Swaps in a nanobody against a bacterial TIR domain-containing protein

The target, a bacterial TIR domain-containing protein: MVSDMGIFVSYTTRDHYIDRKLLESVSEVLSEYGSYYIDLLHNDSIDKQRHVEQMLSQAQLLLLMSSNSINESEWVQWELREAKRNCIPIIAVQASFDREETVSNLKFKLASKFKKPIRTKAEMR

The starting nanobody (numbered sequentially, not by an antibody scheme): QLQLVESGGGLVQAGGSMRLSCAASRNIYRDWMGWHRQAPGKQRELVAKIFFSSTKYADSVKGRFTISRDNTKNTVYLQMNSLKVEDTAVYYCAAKSEADGPKYWGQGTQVTVSS

A model of the two together, with the target as the first chain:
Amino acid sequence: MVSDMGIFVSYTTRDHYIDRKLLESVSEVLSEYGSYYIDLLHNDSIDKQRHVEQMLSQAQLLLLMSSNSINESEWVQWELREAKRNCIPIIAVQASFDREETVSNLKFKLASKFKKPIRTKAEMR
Amino acid sequence: QLQLVESGGGLVQAGGSMRLSCAASRNIYRDWMGWHRQAPGKQRELVAKIFFSSTKYADSVKGRFTISRDNTKNTVYLQMNSLKVEDTAVYYCAAKSEADGPKYWGQGTQVTVSS
Repeated sequence: MVSDMGIFVSYTTRDHYIDRKLLESVSEVLSEYGSYYIDLLHNDSIDKQRHVEQMLSQAQLLLLMSSNSINESEWVQWELREAKRNCIPIIAVQASFDREETVSNLKFKLASKFKKPIRTKAEMR
Repeated sequence: QLQLVESGGGLVQAGGSMRLSCAASRNIYRDWMGWHRQAPGKQRELVAKIFFSSTKYADSVKGRFTISRDNTKNTVYLQMNSLKVEDTAVYYCAAKSEADGPKYWGQGTQVTVSS
């Protein structure tokens, strides 16, 4: 079976504006594009490390939510190295304290990458 | 927020082996975990640390000590082989969280290596 587009989201919570509320908003946007994984929201496994390794190895795309401390996160650096080792393409979206701007940037980046028109309220479920 | 409890220390003869354990009060998969030691009159020094598959060791213990972790048990281990008198110290478990930034320490466990 051919797997869906699987999007692995990479981020650091070292920046306070990268929080659960932002990640839930990211989740809502990504739900329109296929399957996705956000570790803070989705990892309820017994062996959480092995789960992260599996989800990343199966991903079709790594989405980096770039923030001020991104280069200081060993968590993010490990994910980026693994994505490169597995030949997984990486796209980046700049995040900031302004959640609405961050979500808007994400929507534009994804629409541009996948050539989807921005949906109107009448088209939403 | 994170509590670390070391165990496994004690008296051992030079050339012997000992395994230290560090039990964490929560899941540690996103944390850098490590062991430090402090000999009498000396500063605390890093012995080993681990993050995912990445490990680092002090030069003085390379080839003799092995750090490992069992994330299903929230436990980090230090296997110490070919022990020397100069390995005598209080060994501390340490963690540094990705999310909240501060470093957490255990209470320490004494390792005494007799000749």

Nothing here rests on measurement; every structure and every effect on binding is predicted.

1. Q: Might Y29I/W32Y/F52L make this nanobody a weaker binder? A: Yes, it is predicted to be weaker, so the starting design remains the reference, the best design so far. In that design, binder Tyr29 hydrogen-bonds to target Asp39, binder Trp32 hydrogen-bonds to target Glu74, and binder Phe52 rests against a target patch that includes Trp75 and Trp78. Isoleucine lacks the hydroxyl of Tyr29, and the other swaps shrink their side chains. The variant cannot be placed reliably on the target, and no single swap can be blamed.

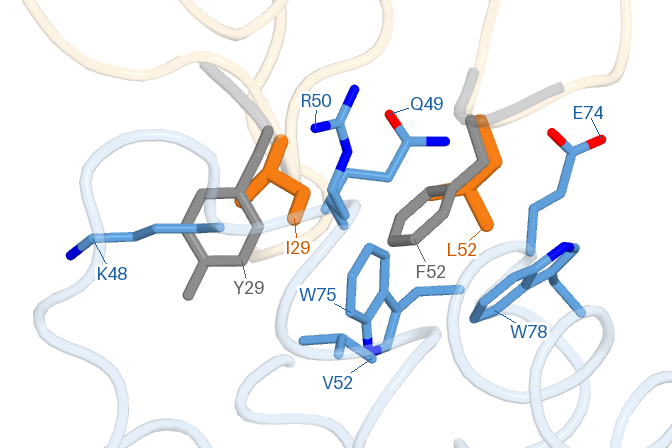
Y29I and F52L near target Lys48, Gln49, Val52, Trp75 and Trp78, with old side chains in gray, new ones in orange and target residues in blue. Here and below, any dashes link polar atoms that lie close in one sampled model; the text goes by what most predictions agree on, which may be fewer bonds.

2. Q: Is A99N likely to strengthen binding? A: No, the prediction is that it weakens it. Binder Ala99, in CDR3, only grazes target Thr13, yet with asparagine there the binding geometry becomes uncertain. There may be little room for a larger polar group, though so faint a contact does not establish the cause.

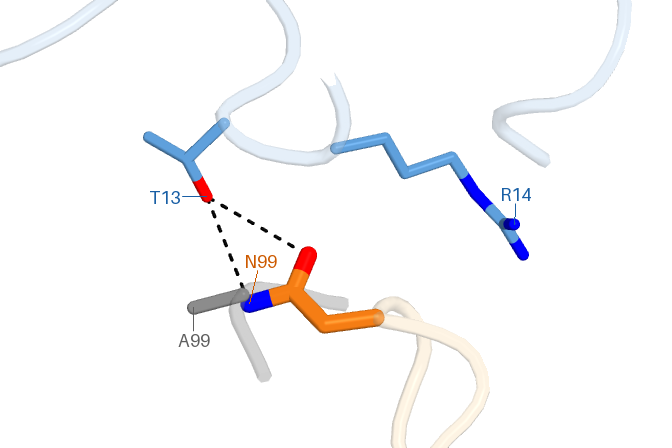
A99N beside target Thr13 and Arg14.

3. Q: Is the W32H/F51I/E98Q variant worth pursuing for binding? A: No, it is expected to bind worse. In the reference, binder Trp32 meets target Glu74, and binder Phe51 lies against target Glu74, Trp75 and Trp78. Binder Glu98 forms a salt bridge with target Arg14 and hydrogen-bonds to target Thr12 and Ser73. The variant, which has no dependable modelled pose, gives up both aromatic surface and a negative charge, and either loss could matter.

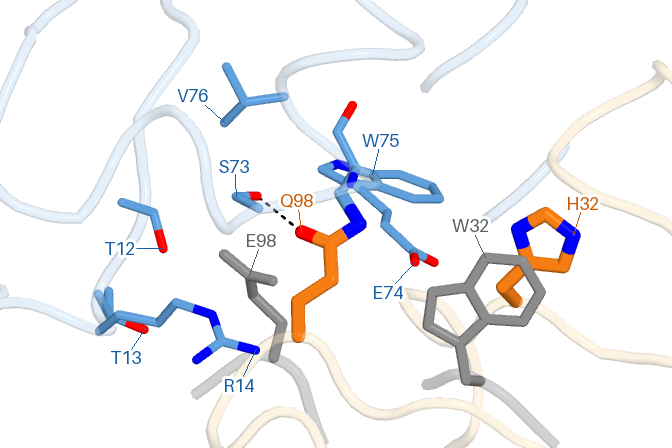
E98Q and W32H with target Thr12, Arg14, Ser73, Glu74 and Trp75.

4. Q: Would you expect F52N to loosen the nanobody's hold? A: Yes, the modelled hold loosens. Binder Phe52, in CDR2, sits against target Gln49, Val52, Glu53, Trp75 and Trp78, all on helices. With asparagine, no clear binding arrangement emerges. A polar amide is probably a poor partner for the valine and tryptophans of this patch.

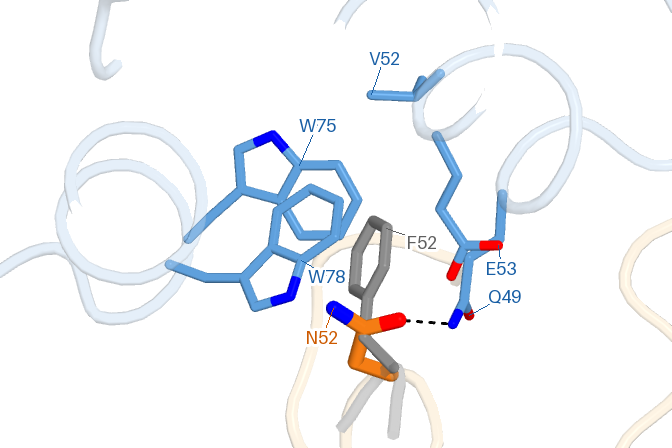
F52N among target Gln49, Val52, Glu53, Trp75 and Trp78.

5. Q: Would R30Q make a stronger or a weaker candidate? A: Weaker, going by the prediction. Binder Arg30, in CDR1, forms a salt bridge with target Asp39 and leans on target Trp75. Glutamine is shorter and uncharged, but the variant's placement is too uncertain to show which difference matters.

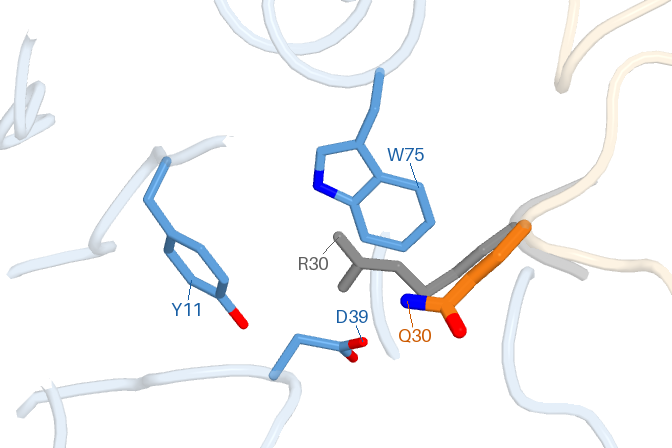
R30Q with target Tyr11, Asp39 and Trp75.

6. Q: Does W32N hurt binding? A: No, predicted binding is essentially unchanged, and the starting design stays the reference. Binder Asn32 keeps the hydrogen bond to target Glu74 while giving up the packing that tryptophan supplies. Nearby in CDR1, Tyr29 no longer presses against target Asp39 and Val52. This suggests that the large ring at position 32 is dispensable when a polar link to Glu74 survives.

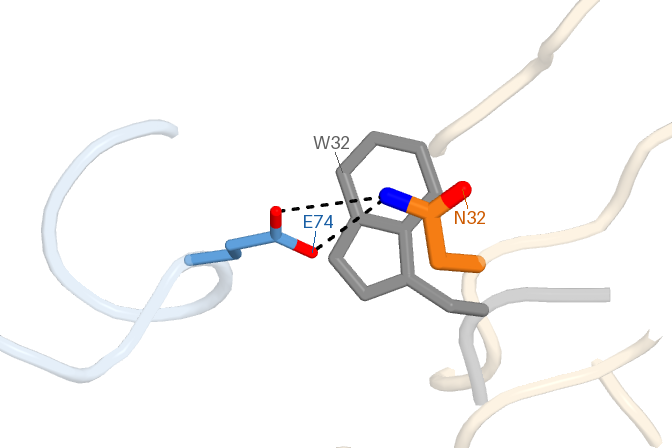
W32N beside target Glu74.

7. Q: Could you tell me whether F52V makes this a weaker binder? A: Not weaker; it is predicted to be far stronger, in fact, and becomes the reference. Binder Val52 still touches target Gln49, Trp75 and Trp78, but no longer reaches the target's Val52 and Glu53. Elsewhere, binder Ala99 gains a backbone hydrogen bond to target Thr13, binder Arg30 loses its salt bridge, and binder Tyr29 loses its packing against target Asp39 and Val52. Given the result with asparagine, a plausible reading is that this site favors a side chain both compact and nonpolar, which lets the nanobody settle differently.

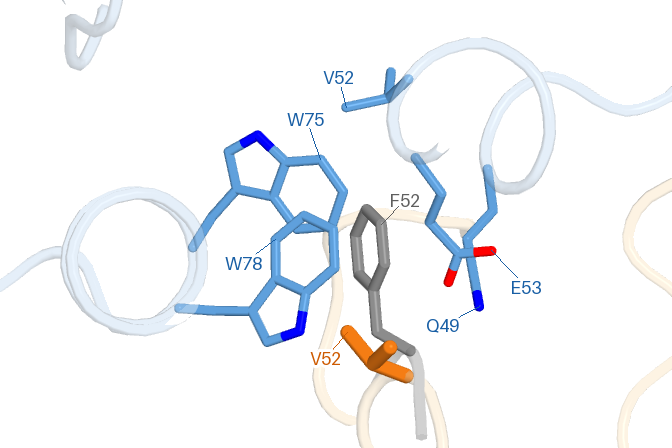
F52V among target Gln49, Val52, Glu53, Trp75 and Trp78.

8. Q: Is Y29Q/R30Y/W32R likely to strengthen binding? A: No, it is predicted to weaken it greatly. In the reference, these CDR1 residues hydrogen-bond to target Asp39 and Glu74 and cover target Lys48, Gln49 and Trp75. The variant yields no trustworthy pose, so its contacts are unknown. Losing binder Tyr29 or Arg30 may be costly, but the swaps cannot be judged separately here.

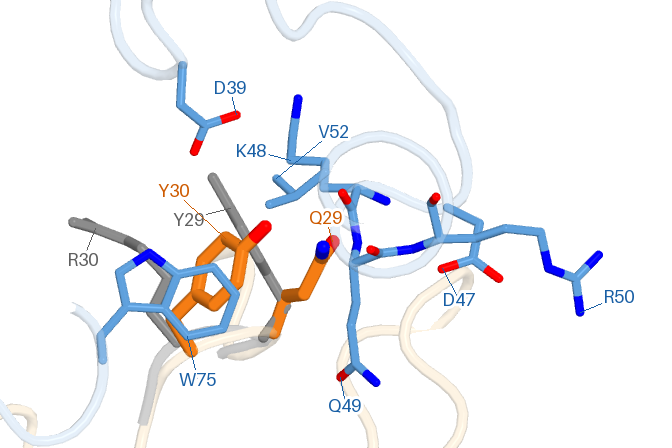
Y29Q and R30Y, with the variant laid onto the earlier design's pose, near target Asp39, Lys48, Gln49 and Trp75.

9. Q: Is S53Y worth pursuing on this reference? A: Not for binding, which is computed to be about the same, so the swap is not kept. Binder Ser53, in CDR2, has no lasting contact with the target. Tyrosine reaches far enough to hydrogen-bond to target Gln49 and Glu53 and to rest against the latter. Added contacts do not guarantee a predicted gain, perhaps because polar groups must give up water to make them.

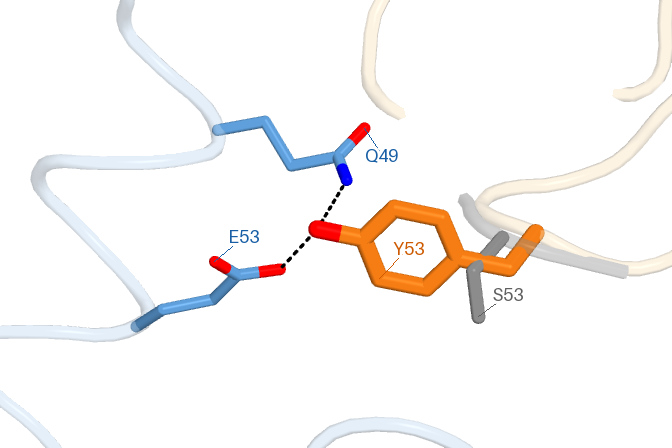
S53Y with target Gln49 and Glu53.

10. Q: Would you expect W32R/S97A/P102K to loosen the hold? A: No, the predicted hold tightens, and all three swaps pass into the reference. Binder Arg32 stays against target Glu74 and replaces tryptophan's hydrogen bond with a salt bridge. In CDR3, position 97 only brushes target Arg14 before and after, and position 102 makes no consistent contact as proline or lysine. The charge pair is the most visible explanation, but no variant isolates it, and the other swaps might affect the loop's shape.

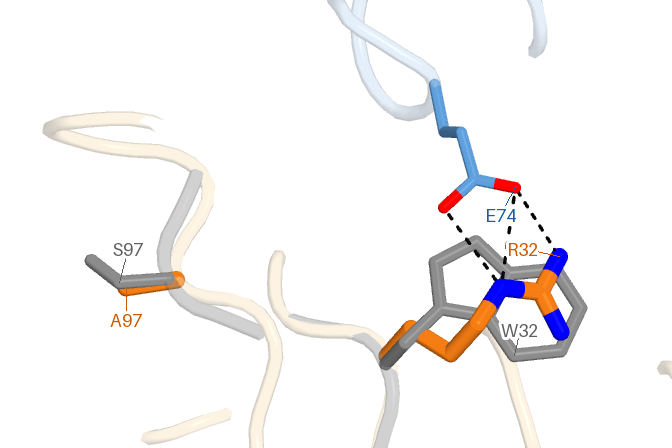
W32R and S97A, shown with target Glu74.

11. Q: Would E98R give a stronger or a weaker candidate? A: Far weaker, it seems from the prediction. Binder Glu98 ties CDR3 to the target through hydrogen bonds to Thr12 and Ser73, a salt bridge and backbone hydrogen bond to Arg14, and contact with Trp75. The variant has no well-defined pose. Arginine would bring a longer, positive side chain up to target Arg14, probably turning attraction into repulsion.

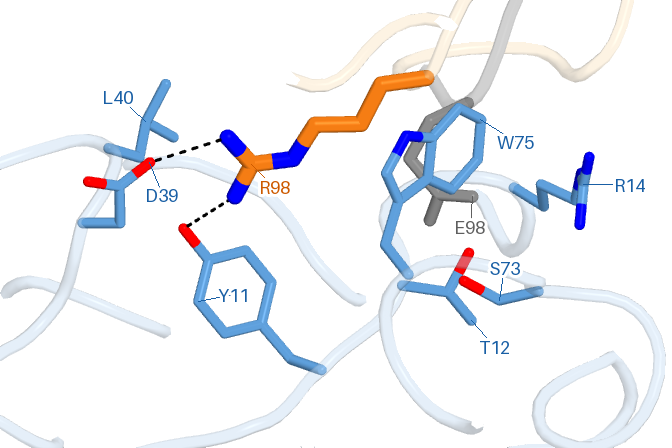
E98R near target Thr12, Arg14, Asp39, Ser73 and Trp75.

12. Q: Does S53Y hurt binding now that the reference carries W32R/S97A/P102K? A: No, it helps predicted binding, and this variant becomes the reference. Where serine makes no stable contact, binder Tyr53 again hydrogen-bonds to target Gln49 and Glu53 and lies against the latter. These are the same contacts as in variant 9, so they do not explain the different result. A swap's value appears to depend on the rest of the binder.

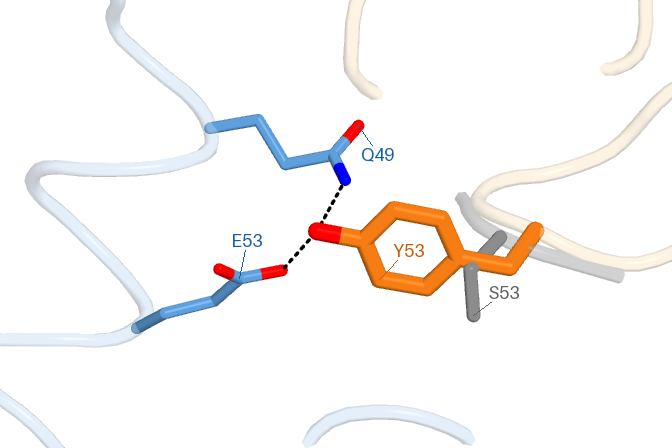
S53Y beside target Gln49 and Glu53.

13. Q: With binder Tyr53 in place, might E98R make this a weaker binder? A: Yes, a far weaker one by prediction. The swap again removes the carboxylate that engages target Thr12, Arg14 and Ser73, and again the nanobody finds no convincing position. The added CDR2 contacts apparently cannot make up for reversing this charge.

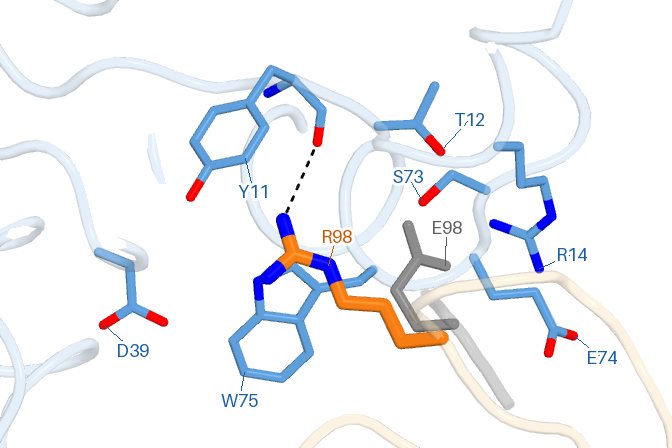
E98R with target Thr12, Arg14, Ser73, Glu74 and Trp75.

14. Q: Is R30F likely to strengthen binding? A: No, computed binding falls sharply. Binder Phe30 lies against target Trp75, as arginine does. Farther off, binder Ala99 loses its backbone hydrogen bond to target Thr13, while binder Glu98 gains packing against target Ser73. The reference already lacks the salt bridge to target Asp39, so that cannot be the loss. Arginine's charge or flexibility may help seat the nanobody, but the contacts explain little of so large a drop.

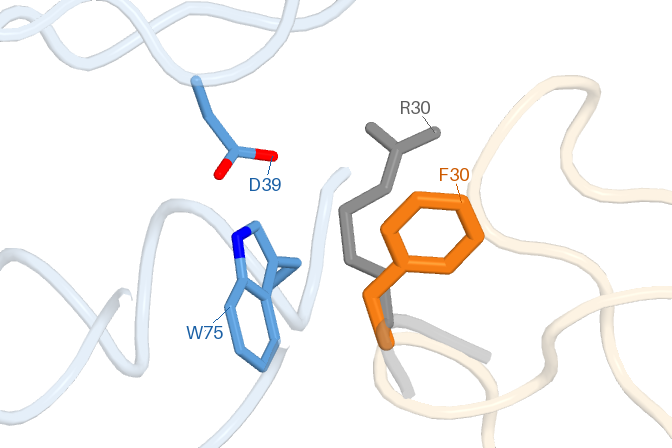
R30F near target Asp39 and Trp75.

15. Q: Is the D100W variant worth pursuing for binding? A: No, it is predicted to bind much worse. Binder Asp100 only skims target Arg14, whereas tryptophan reaches target His16 and its backbone hydrogen-bonds to that of target Thr13. Meanwhile, backbone hydrogen bonds vanish from binder Glu98 to target Arg14 and from binder Ala99 to target Thr13. The bulky ring may win its contacts by pulling CDR3 out of a better arrangement, and losing a negative charge near Arg14 could add to the cost.

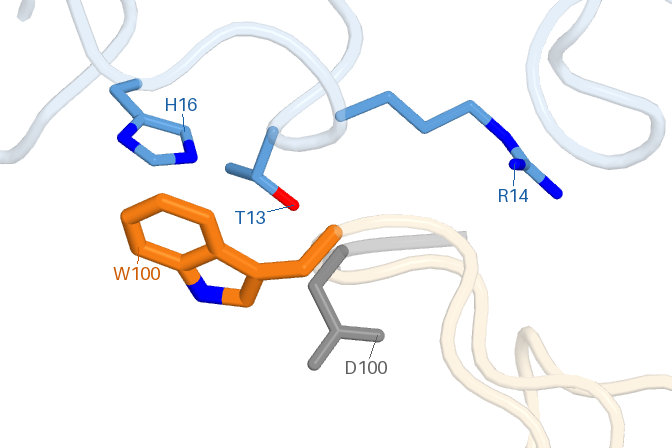
D100W with target Thr13, Arg14 and His16.

16. Q: Would you expect Y29F/R30I/R32S to loosen the hold? A: Yes, the modelled hold loosens greatly. Binder Phe29 still touches target Lys48 and Trp75 but has no hydroxyl to offer target Asp39. Binder Ile30 trades packing against Trp75 for a backbone hydrogen bond to it, and binder Ser32 hydrogen-bonds to target Glu74 in place of the salt bridge. Binder Tyr53 also loses its hydrogen bond to target Gln49. Any of these changes could contribute.

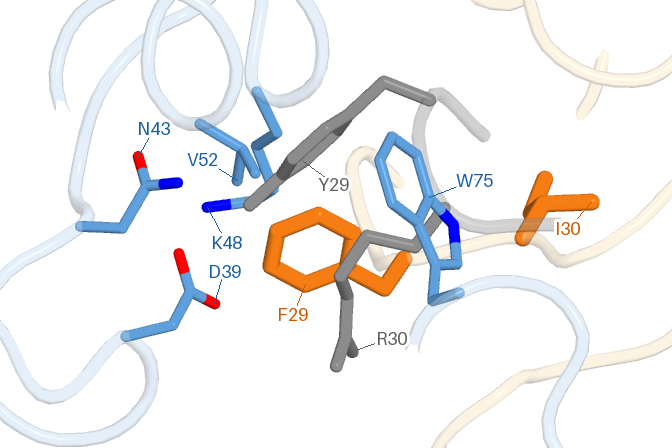
Y29F and R30I, with the old binder laid onto the new pose, near target Asp39, Lys48, Val52 and Trp75.

17. Q: Would Y53S/E98D/K102E be a stronger or a weaker candidate? A: Weaker, the prediction suggests. Binder Ser53 hardly reaches target Gln49, and the tyrosine's hydrogen bonds are gone. Binder Asp98 keeps the negative charge and hydrogen-bonds to target Ser73 and the backbone of target Glu74 and Trp75, but loses the salt bridge to Arg14 and the hydrogen bond to Thr12. Binder Ala99 loses its bond to target Thr13, while position 102 still has no regular partner. Aspartate may be too short, though its effect cannot be separated from the other swaps.

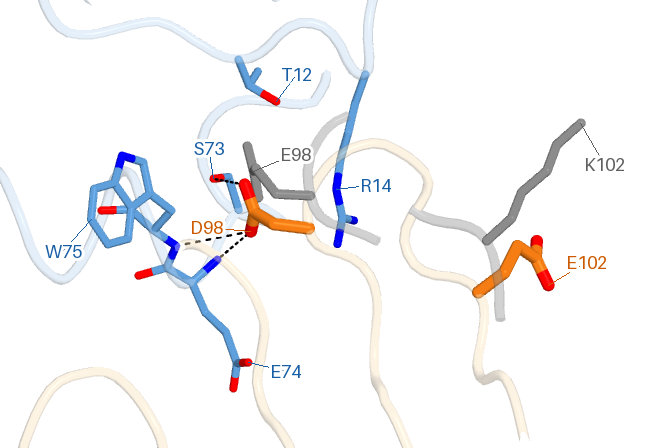
E98D and K102E, shown with target Thr12, Arg14, Ser73, Glu74 and Trp75.

18. Q: Does Y53S/A97D/E98D hurt binding? A: Yes, it hurts predicted binding, and the reference stands. The contacts of binder Tyr53 disappear, binder Asp98 makes the same trade as in variant 17, and binder Ala99 again lets go of target Thr13. Binder Asp97, despite its charge, only grazes target Arg14, as alanine does. Binder Arg30 regains its salt bridge with target Asp39 without rescuing the variant. The shared Y53S/E98D pair is the likeliest cause of both declines.

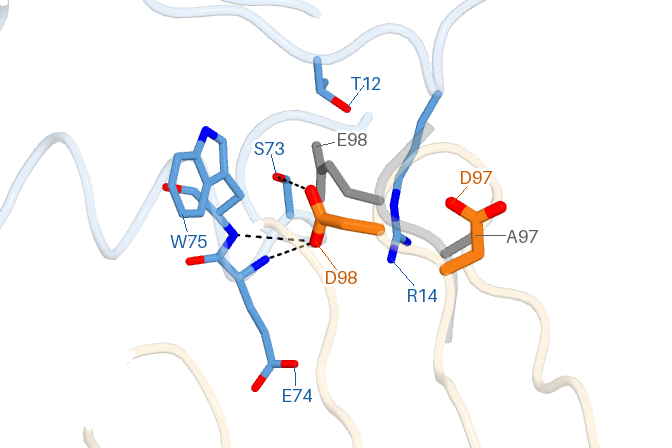
E98D and A97D, shown with target Thr12, Arg14, Ser73, Glu74 and Trp75.

The best design overall is variant 12, which carries W32R/F52V/S53Y/S97A/P102K. It is predicted to bind far better than the start, and its interface is modelled with confidence.

Its sequence: QLQLVESGGGLVQAGGSMRLSCAASRNIYRDRMGWHRQAPGKQRELVAKIFVYSTKYADSVKGRFTISRDNTKNTVYLQMNSLKVEDTAVYYCAAKAEADGKKYWGQGTQVTVSS

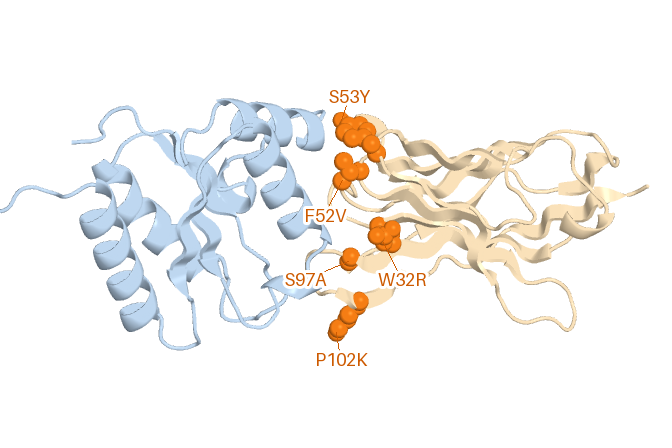
The whole final complex, with the target in pale blue, the binder in pale orange and the side chains that differ from the start as orange spheres.

So what does this target want from a binder? In CDR2, the predictions favor a compact nonpolar valine at position 52, which joins binder Phe51 against target Trp75 and Trp78. F52V is the only swap to give a large gain. Tyrosine at binder position 53 reaches target Gln49 and Glu53, although its benefit appears only once W32R/S97A/P102K is present. The framework also takes part, through positions left untested: binder Arg69 and Asn71 hydrogen-bond to target Gln49, and binder Thr72 rests on target Ile46 and Asp47.

In CDR1, the favored design has tyrosine at 29 to hydrogen-bond to target Asp39, arginine at 30 against target Trp75, and a polar partner for target Glu74 at 32. That partner is arginine, though the evidence for it, as for Tyr29, comes from combined swaps. In CDR3, the predictions favor glutamate at 98, with the charge and reach to engage target Thr12, Arg14 and Ser73, followed by alanine and aspartate, with the loop's backbone bonded to target Thr13 and Arg14.

The predictions argue against asparagine or a bulky phenylalanine at binder position 52, glutamine or phenylalanine at 30, arginine at 98, and the larger side chains tried at 99 and 100, even where they bring new contacts.